The starting design is an antibody Fv, with heavy (HC) and light (LC) variable domains, set against the helices of an Hpt domain-containing protein from Paucidesulfovibrio. All structures and binding outcomes here are computed, not measured.

Target: MGQRVDFDPDALMQNLEYDRELLCELLQAYVEDAPIRLAALTSSVENDEPGGVVTAAHSLKGMSSVIRVNGLEQQALELEMAGRDGDMDKIRTLFSTFQHDLERVLVQAREYLATN

Starting design: VH: QVQLVQSGAEMKKPGSSVKVSCKASGGLLLFVQVDWVRQAPGQGLEWMGGIIQFLKSTKYAEKFQGRLTITADRATNTAYMELSSLRFEDTAIYYCARGNQFAGEPEPFPYWGQGTLVTVSS VL: DIVMTQSPLSLPVTPGEPASISCRSNQSLLDGDGGFSLNWYLQRPGQSPQVLIYFVSTRHPGVPDRFSGSGSGTDFTLKISRVEAEDVGVYYCMQSSYLPYTFGPGTKVDIK

Numbering runs sequentially along each chain, and residues without an HC or LC label belong to the target.

HC F102, in CDR-H3, rests on a largely hydrophobic patch of L26, A29, Y30, M63 and V66. CDR-H1 covers L22, E25 and L26, while HC F54 touches V66. The light chain meets V54, T55 and H58 through CDR-L2, and the charged K61, E80 and R84 through CDR-L1.

## Candidate 1: Both CDR1 loops

The mutations are L to Y at HC position 28, D to Y at LC position 33 and G to D at LC position 34. HC L28 packs against E25, and LC G34 grazes R84. LC D33, near E80, has a salt bridge to K61 and a backbone hydrogen bond to R84. Would this variant lose grip?

Prediction: Yes, its grip would loosen.

No reliable pose emerges, so contacts cannot explain why.

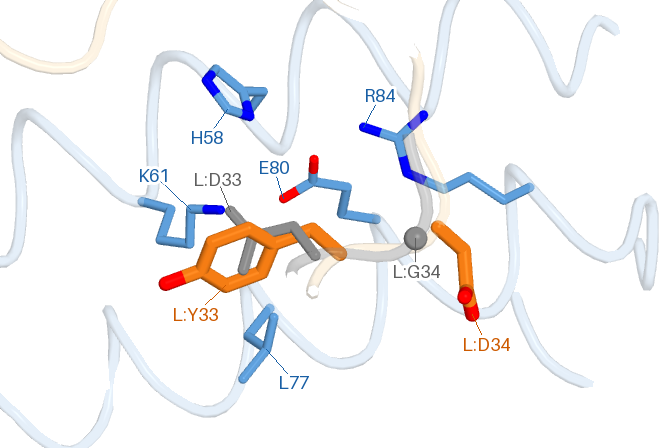
D to Y at LC position 33 and G to D at LC position 34, with old side chains gray, new ones orange, and target H58, K61, E80 and R84 blue. Dashes in these pictures mark polar contacts in a single prediction; a bond that most other predictions lack is treated as absent in the text.

## Candidate 2: Three noncontact positions

This candidate changes V to Y at HC position 32, T to L at HC position 58 and D to H at LC position 31. None of the old residues touches the target consistently. What is the consequence for binding?

Prediction: Enhanced binding. All three enter the working design.

HC Y32 hydrogen-bonds to target D33, plausibly because tyrosine offers reach and a hydroxyl. The other two still make no steady contact, though they may contribute indirectly. HC F54 gains L16 and L22, and HC N100 gains a backbone hydrogen bond to R37.

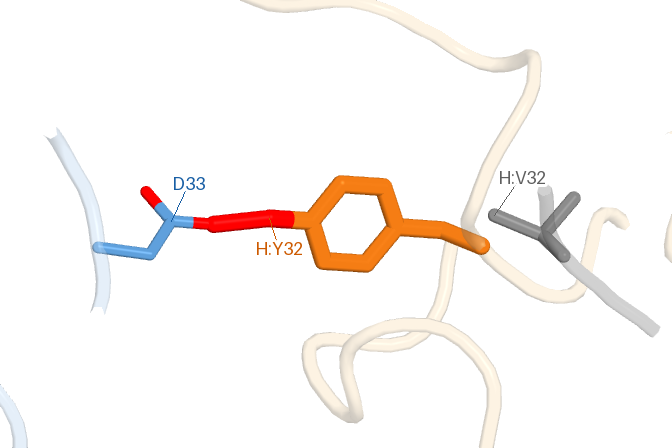
V to Y at HC position 32, with target D33.

## Candidate 3: Two glutamates

Next come F to E at HC position 54 and D to E at LC position 33. HC F54 lies against L16, L22 and V66, while LC D33 now pairs with R84 near E80. Does this enhance binding?

Prediction: No, it greatly reduces binding.

The pose is uncertain, but putting a charge against hydrophobic side chains is a plausible cost.

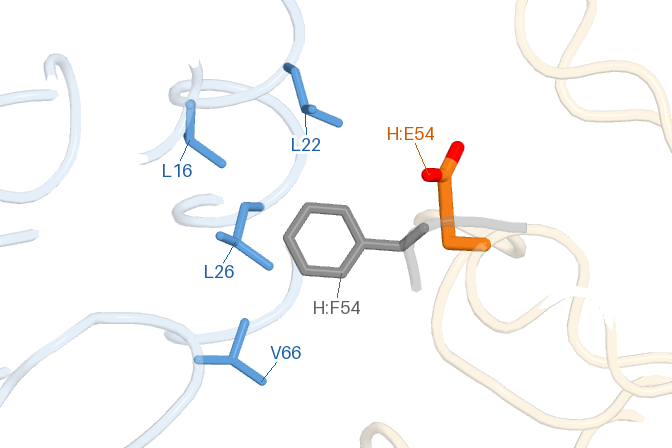
F to E at HC position 54, with target L16, L22, L26 and V66.

## Candidate 4: Tryptophan and serine

Here the mutations are F to W at HC position 102, which contacts L26, A29, M63 and V66, and D to S at LC position 33, the partner of R84. How does the variant rank against the working design?

Prediction: Above it. Both mutations carry forward.

HC W102 keeps those contacts, adds Y30 and hydrogen-bonds to target D33. LC S33 only brushes R84. The larger indole probably fills the patch better, although removing a negative charge near E80 could also help.

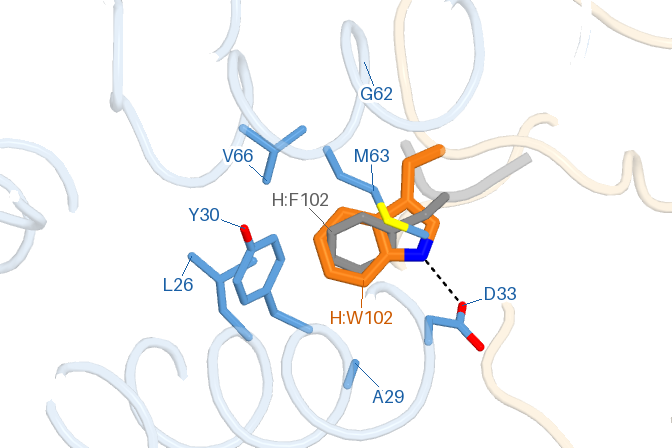
F to W at HC position 102, with target L26, A29, Y30, D33, M63 and V66.

## Candidate 5: A ring in CDR-H1

The sole mutation is L to Y at HC position 30, where leucine skims L22 and E25. Which binds more strongly, the variant or the working design?

Prediction: The working design, by a wide margin.

HC Y30 packs against L22, which does not explain the loss. The position may have trouble accommodating a bulky ring.

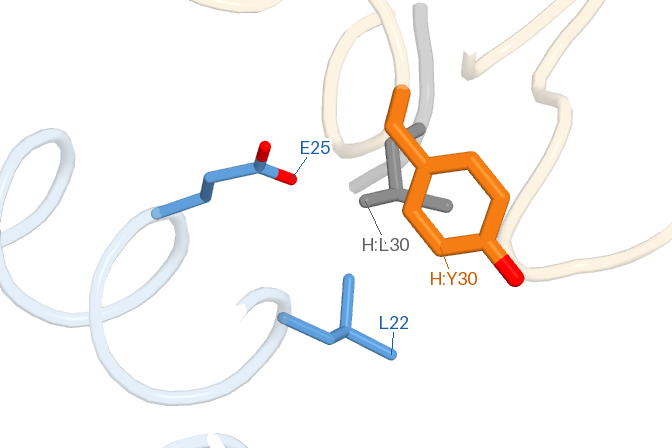
L to Y at HC position 30, with target L22 and E25.

## Candidate 6: Three loops at once

This candidate combines L to S at HC position 28, W to F at HC position 102 and G to R at LC position 34. HC L28 has no steady contact, HC W102 covers the hydrophobic patch, and LC G34 grazes R84. What is the effect on binding, in brief?

Prediction: Strongly negative.

HC F102 lacks the Y30 contact and bonds to target D33 through the backbone, while HC Q101 stops packing against S59. HC S28 stays unengaged, and LC R34 brushes T55. Losing the indole is a likely cause, though it is not isolated.

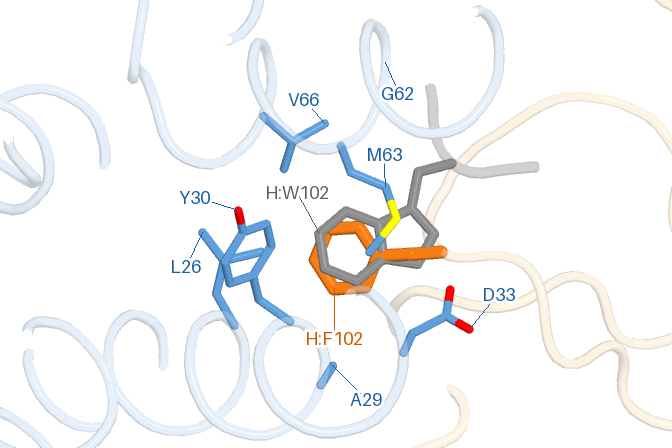
W to F at HC position 102, with target L26, A29, Y30, D33, M63 and V66.

## Candidate 7: Valine, leucine and aspartate

The mutations are F to V at HC position 31, N to L at HC position 100 and S to D at LC position 33. HC F31 contacts L26 and A29, HC N100 has a backbone hydrogen bond to R37, and LC S33 skims R84. Would the variant lose grip?

Prediction: No, its grip would tighten. All three are kept.

HC L100 settles against T55 and H58, LC D33 meets M81, and HC V31 only grazes L26. HC L28 gains A29, HC Q101 trades S59 for G62, and HC Y32 loses its bond to target D33. Leucine's nonpolar packing may help, but the credit cannot be divided.

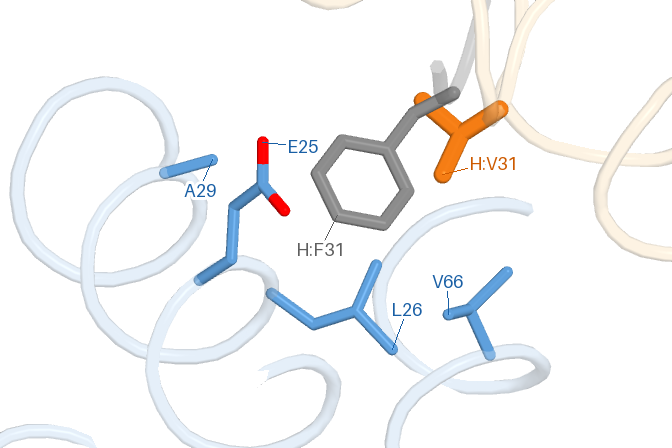
F to V at HC position 31, with target E25, L26, A29 and V66.

## Candidate 8: A ring in CDR-L2

This time the mutation is T to F at LC position 58, where threonine sits against G51 and V54. What does that mean for binding?

Prediction: Reduced binding.

LC F58 retains only G51. HC L100 loses T55, HC Q101 stops packing against G62, and LC D33 leaves M81 and nears the like-charged E80. The ring may be too large here, unsettling contacts elsewhere.

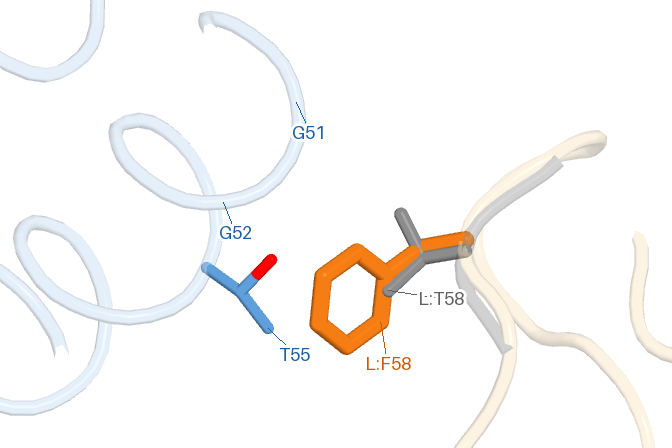
T to F at LC position 58, with target G51, G52 and T55 and the old binder overlaid on the new pose.

## Candidate 9: Light-chain charges

Next are G to E at LC position 35 and R to K at LC position 59. The old residues lightly touch R84 and T55, respectively. Does the pair enhance binding?

Prediction: No, it reduces binding.

LC E35 forms a salt bridge with R84 but also approaches E80. HC L30 gains L22, while heavy-chain contacts with L16, A29 and T55 drop away. Repulsion and lost packing may outweigh the bridge.

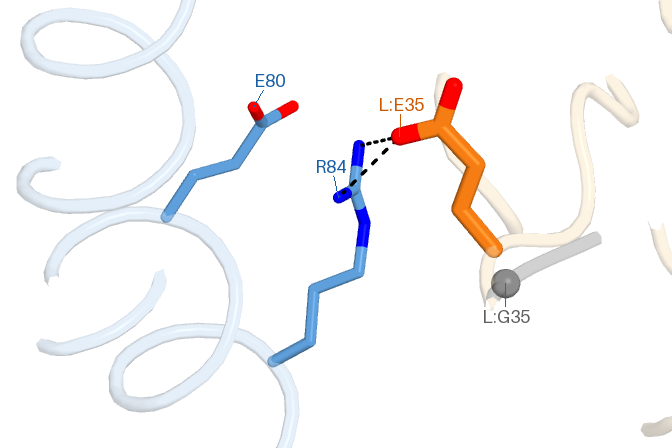
G to E at LC position 35, with target E80 and R84.

## Candidate 10: CDR-H3 with CDR-L2

This candidate changes L to N at HC position 100, W to F at HC position 102 and T to V at LC position 58. HC L100 contacts T55 and H58, HC W102 spans A29, Y30, G62, M63 and V66, and LC T58 meets G51 and V54. Where does it rank?

Prediction: Far below the working design.

The pose shifts. HC N100 swaps packing for a backbone bond to R37, HC F102 touches target D33 but loses Y30 and G62, and LC V58 disengages. New hydrogen bonds from HC Q101 and HC E105 apparently cannot offset the thinner packing.

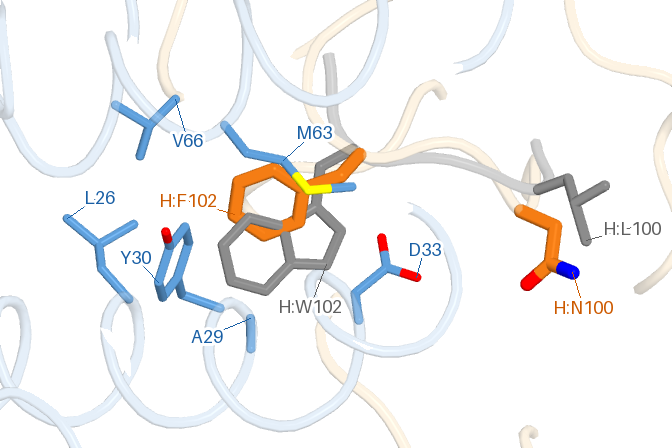
W to F at HC position 102 and L to N at HC position 100, with target A29, Y30, D33, M63 and V66 and the old binder overlaid on the new pose.

## Candidate 11: Three aromatics

The mutations are L to Y at HC position 30, Q to F at HC position 101 and W to F at HC position 102. HC L30 grazes L22 and L26, HC Q101 hydrogen-bonds to H58 and the G62 backbone, and HC W102 occupies the hydrophobic patch. Which binds more strongly, this or the working design?

Prediction: The working design appears far stronger.

The binder adopts a different pose, with HC F101 against target D33, I36 and R37. HC Y30 meets L22, and HC F102 stays on the patch without G62. Any of the three could drive the rearrangement.

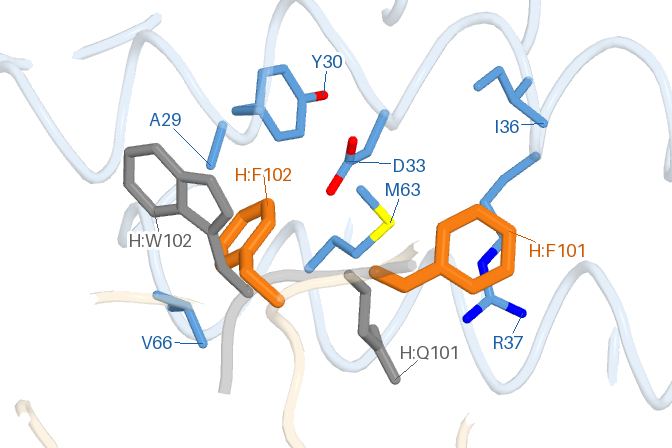
W to F at HC position 102 and Q to F at HC position 101, with target Y30, D33, I36, R37 and M63 and the old binder overlaid on the new pose.

## Candidate 12: Around T55 and H58

Here L to T at HC position 100 joins Y to S at LC position 54 and F to M at LC position 55. HC L100 rests on T55 and H58, LC Y54 hydrogen-bonds to T55, and LC F55 contacts H58 and R84. What is the effect on binding?

Prediction: Negative.

Neither new light-chain residue holds a contact, HC T100 makes only a backbone bond to R37, and HC Q101 loses its bonds to H58 and G62. The smaller side chains probably leave this helix less well covered.

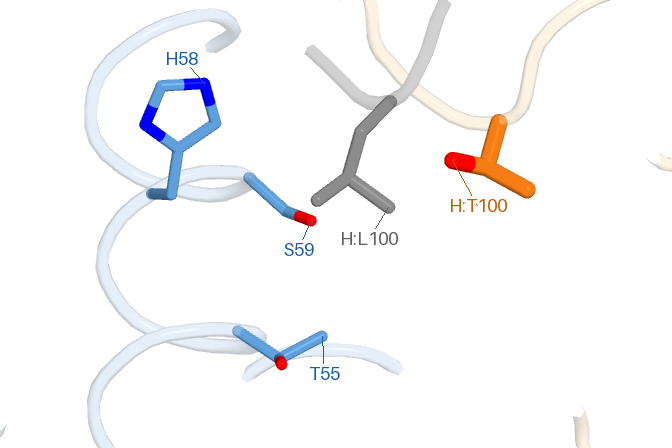
L to T at HC position 100, with target T55, H58 and S59.

## Candidate 13: Isoleucine and aspartate

This pair is L to I at HC position 30, which skims L22 and L26, and T to D at LC position 58, which contacts G51 and V54. Would the variant lose grip?

Prediction: Yes, its grip would loosen.

HC I30 merely brushes L22, and LC D58 has no steady partner. HC L100 loses T55, and HC E107 loses a hydrogen bond to H58. Aspartate may suit this nonpolar spot poorly, though isoleucine could share the blame.

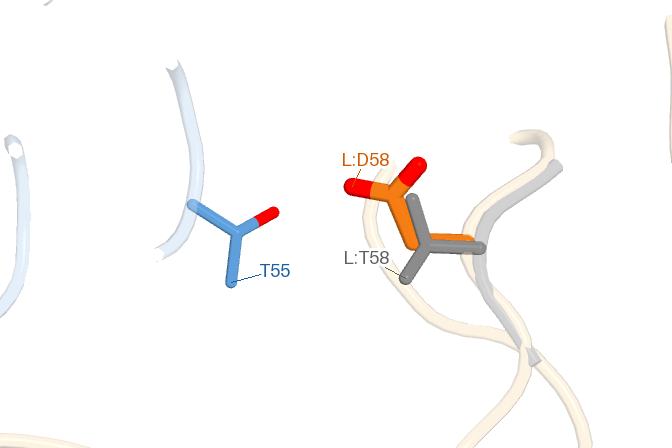
T to D at LC position 58, with target T55 and the old binder overlaid on the new pose.

## Candidate 14: HC position 101 alone

Now Q to F at HC position 101 appears by itself, replacing the glutamine that packs against and hydrogen-bonds to H58 and G62. What is the consequence for binding?

Prediction: Enhanced binding. The mutation joins the working design.

HC F101 lies across T55, H58 and S59. HC L100 gives up its packing there for a backbone bond to R37, HC Y32 regains target D33, and HC L28 adds L26. A broad ring seems to suit this helix face, suggesting that candidate 11 suffers from its accompanying mutations.

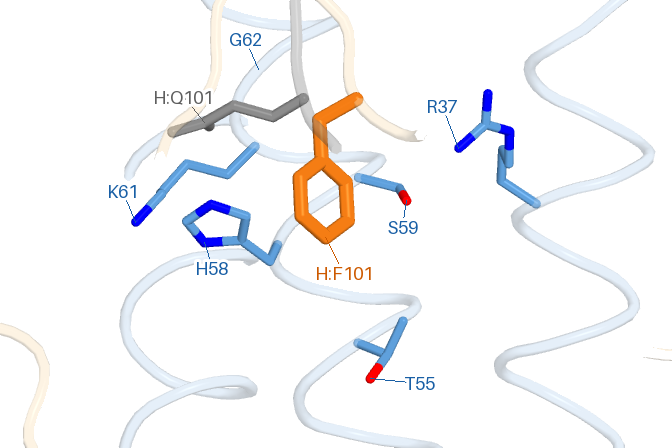
Q to F at HC position 101, with target R37, T55, H58, S59 and G62.

## Candidate 15: Tyrosine and a moved proline

The mutations are L to Y at HC position 30, E to P at HC position 105 and P to L at HC position 106. HC L30 grazes L22 and L26, while HC E105 has a backbone hydrogen bond to H58, which HC P106 brushes. Does this enhance binding?

Prediction: No, it sharply reduces binding.

The pose shifts, and HC Y32 loses target D33. HC Y30 meets L22, HC L106 skims T55, and HC P105 has no steady contact. Moving a rigid proline may reshape CDR-H3, but HC Y30 is also suspect, given candidate 5.

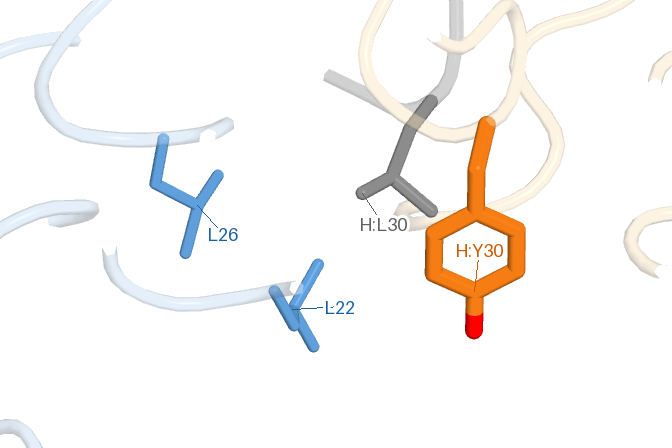
L to Y at HC position 30, with target L22 and L26.

## Candidate 16: HC position 100 alone

The mutation is L to Y at HC position 100, where leucine has a backbone hydrogen bond to R37. How does it rank against the working design?

Prediction: About level. The leucine stays.

HC Y100 keeps the bond, and both it and LC Y54 gain packing against T55. The backbone interaction, available to either residue, may matter more here than the added contact.

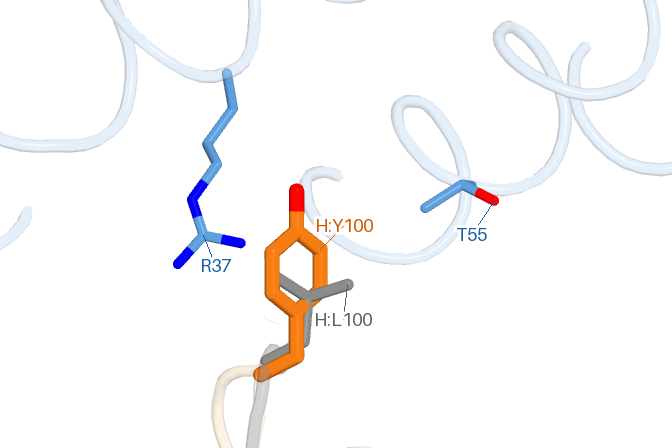
L to Y at HC position 100, with target R37 and T55.

## What the target wants

The best design is candidate 14, which builds on candidates 2, 4 and 7. It is predicted to bind far better than the start, with a confidently modelled interface.

Final design: VH: QVQLVQSGAEMKKPGSSVKVSCKASGGLLLVYQVDWVRQAPGQGLEWMGGIIQFLKSLKYAEKFQGRLTITADRATNTAYMELSSLRFEDTAIYYCARGLFWAGEPEPFPYWGQGTLVTVSS VL: DIVMTQSPLSLPVTPGEPASISCRSNQSLLHGDGGFSLNWYLQRPGQSPQVLIYFVSTRHPGVPDRFSGSGSGTDFTLKISRVEAEDVGVYYCMQSSYLPYTFGPGTKVDIK

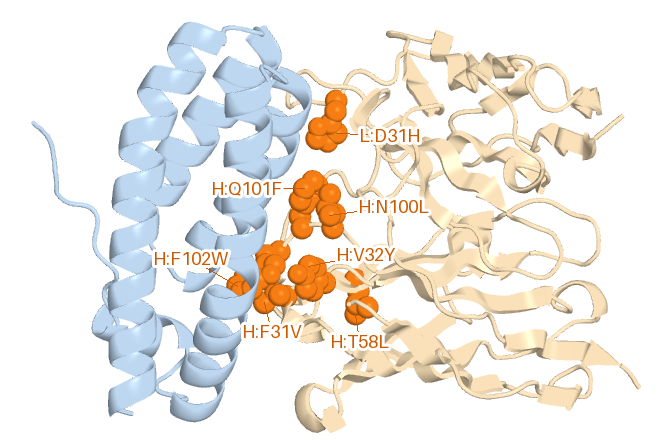
The final complex, with the target pale blue, the binder pale orange and side chains that differ from the start as orange spheres.

The predictions favor two aromatic anchors in CDR-H3: tryptophan at HC position 102, covering A29, Y30, M63 and V66, and phenylalanine at HC position 101, across T55, H58 and S59. Only the phenylalanine's gain is isolated by a single mutation. Hydrophobic HC L28 and HC F54 extend the packing around L26.

Polar partners surround this core in the favored model. HC Y32 and HC W102 hydrogen-bond to target D33, HC R74 pairs with D19 and E25, and LC D33 pairs with R84. HC position 100 makes a backbone bond to R37 and accepts leucine or tyrosine.

The predictions most clearly disfavor tyrosine at HC position 30 and phenylalanine at LC position 58. Combined mutations also argue, less directly, against shrinking HC W102, charging HC position 54, stripping the rings from LC positions 54 and 55, or adding another acid near E80.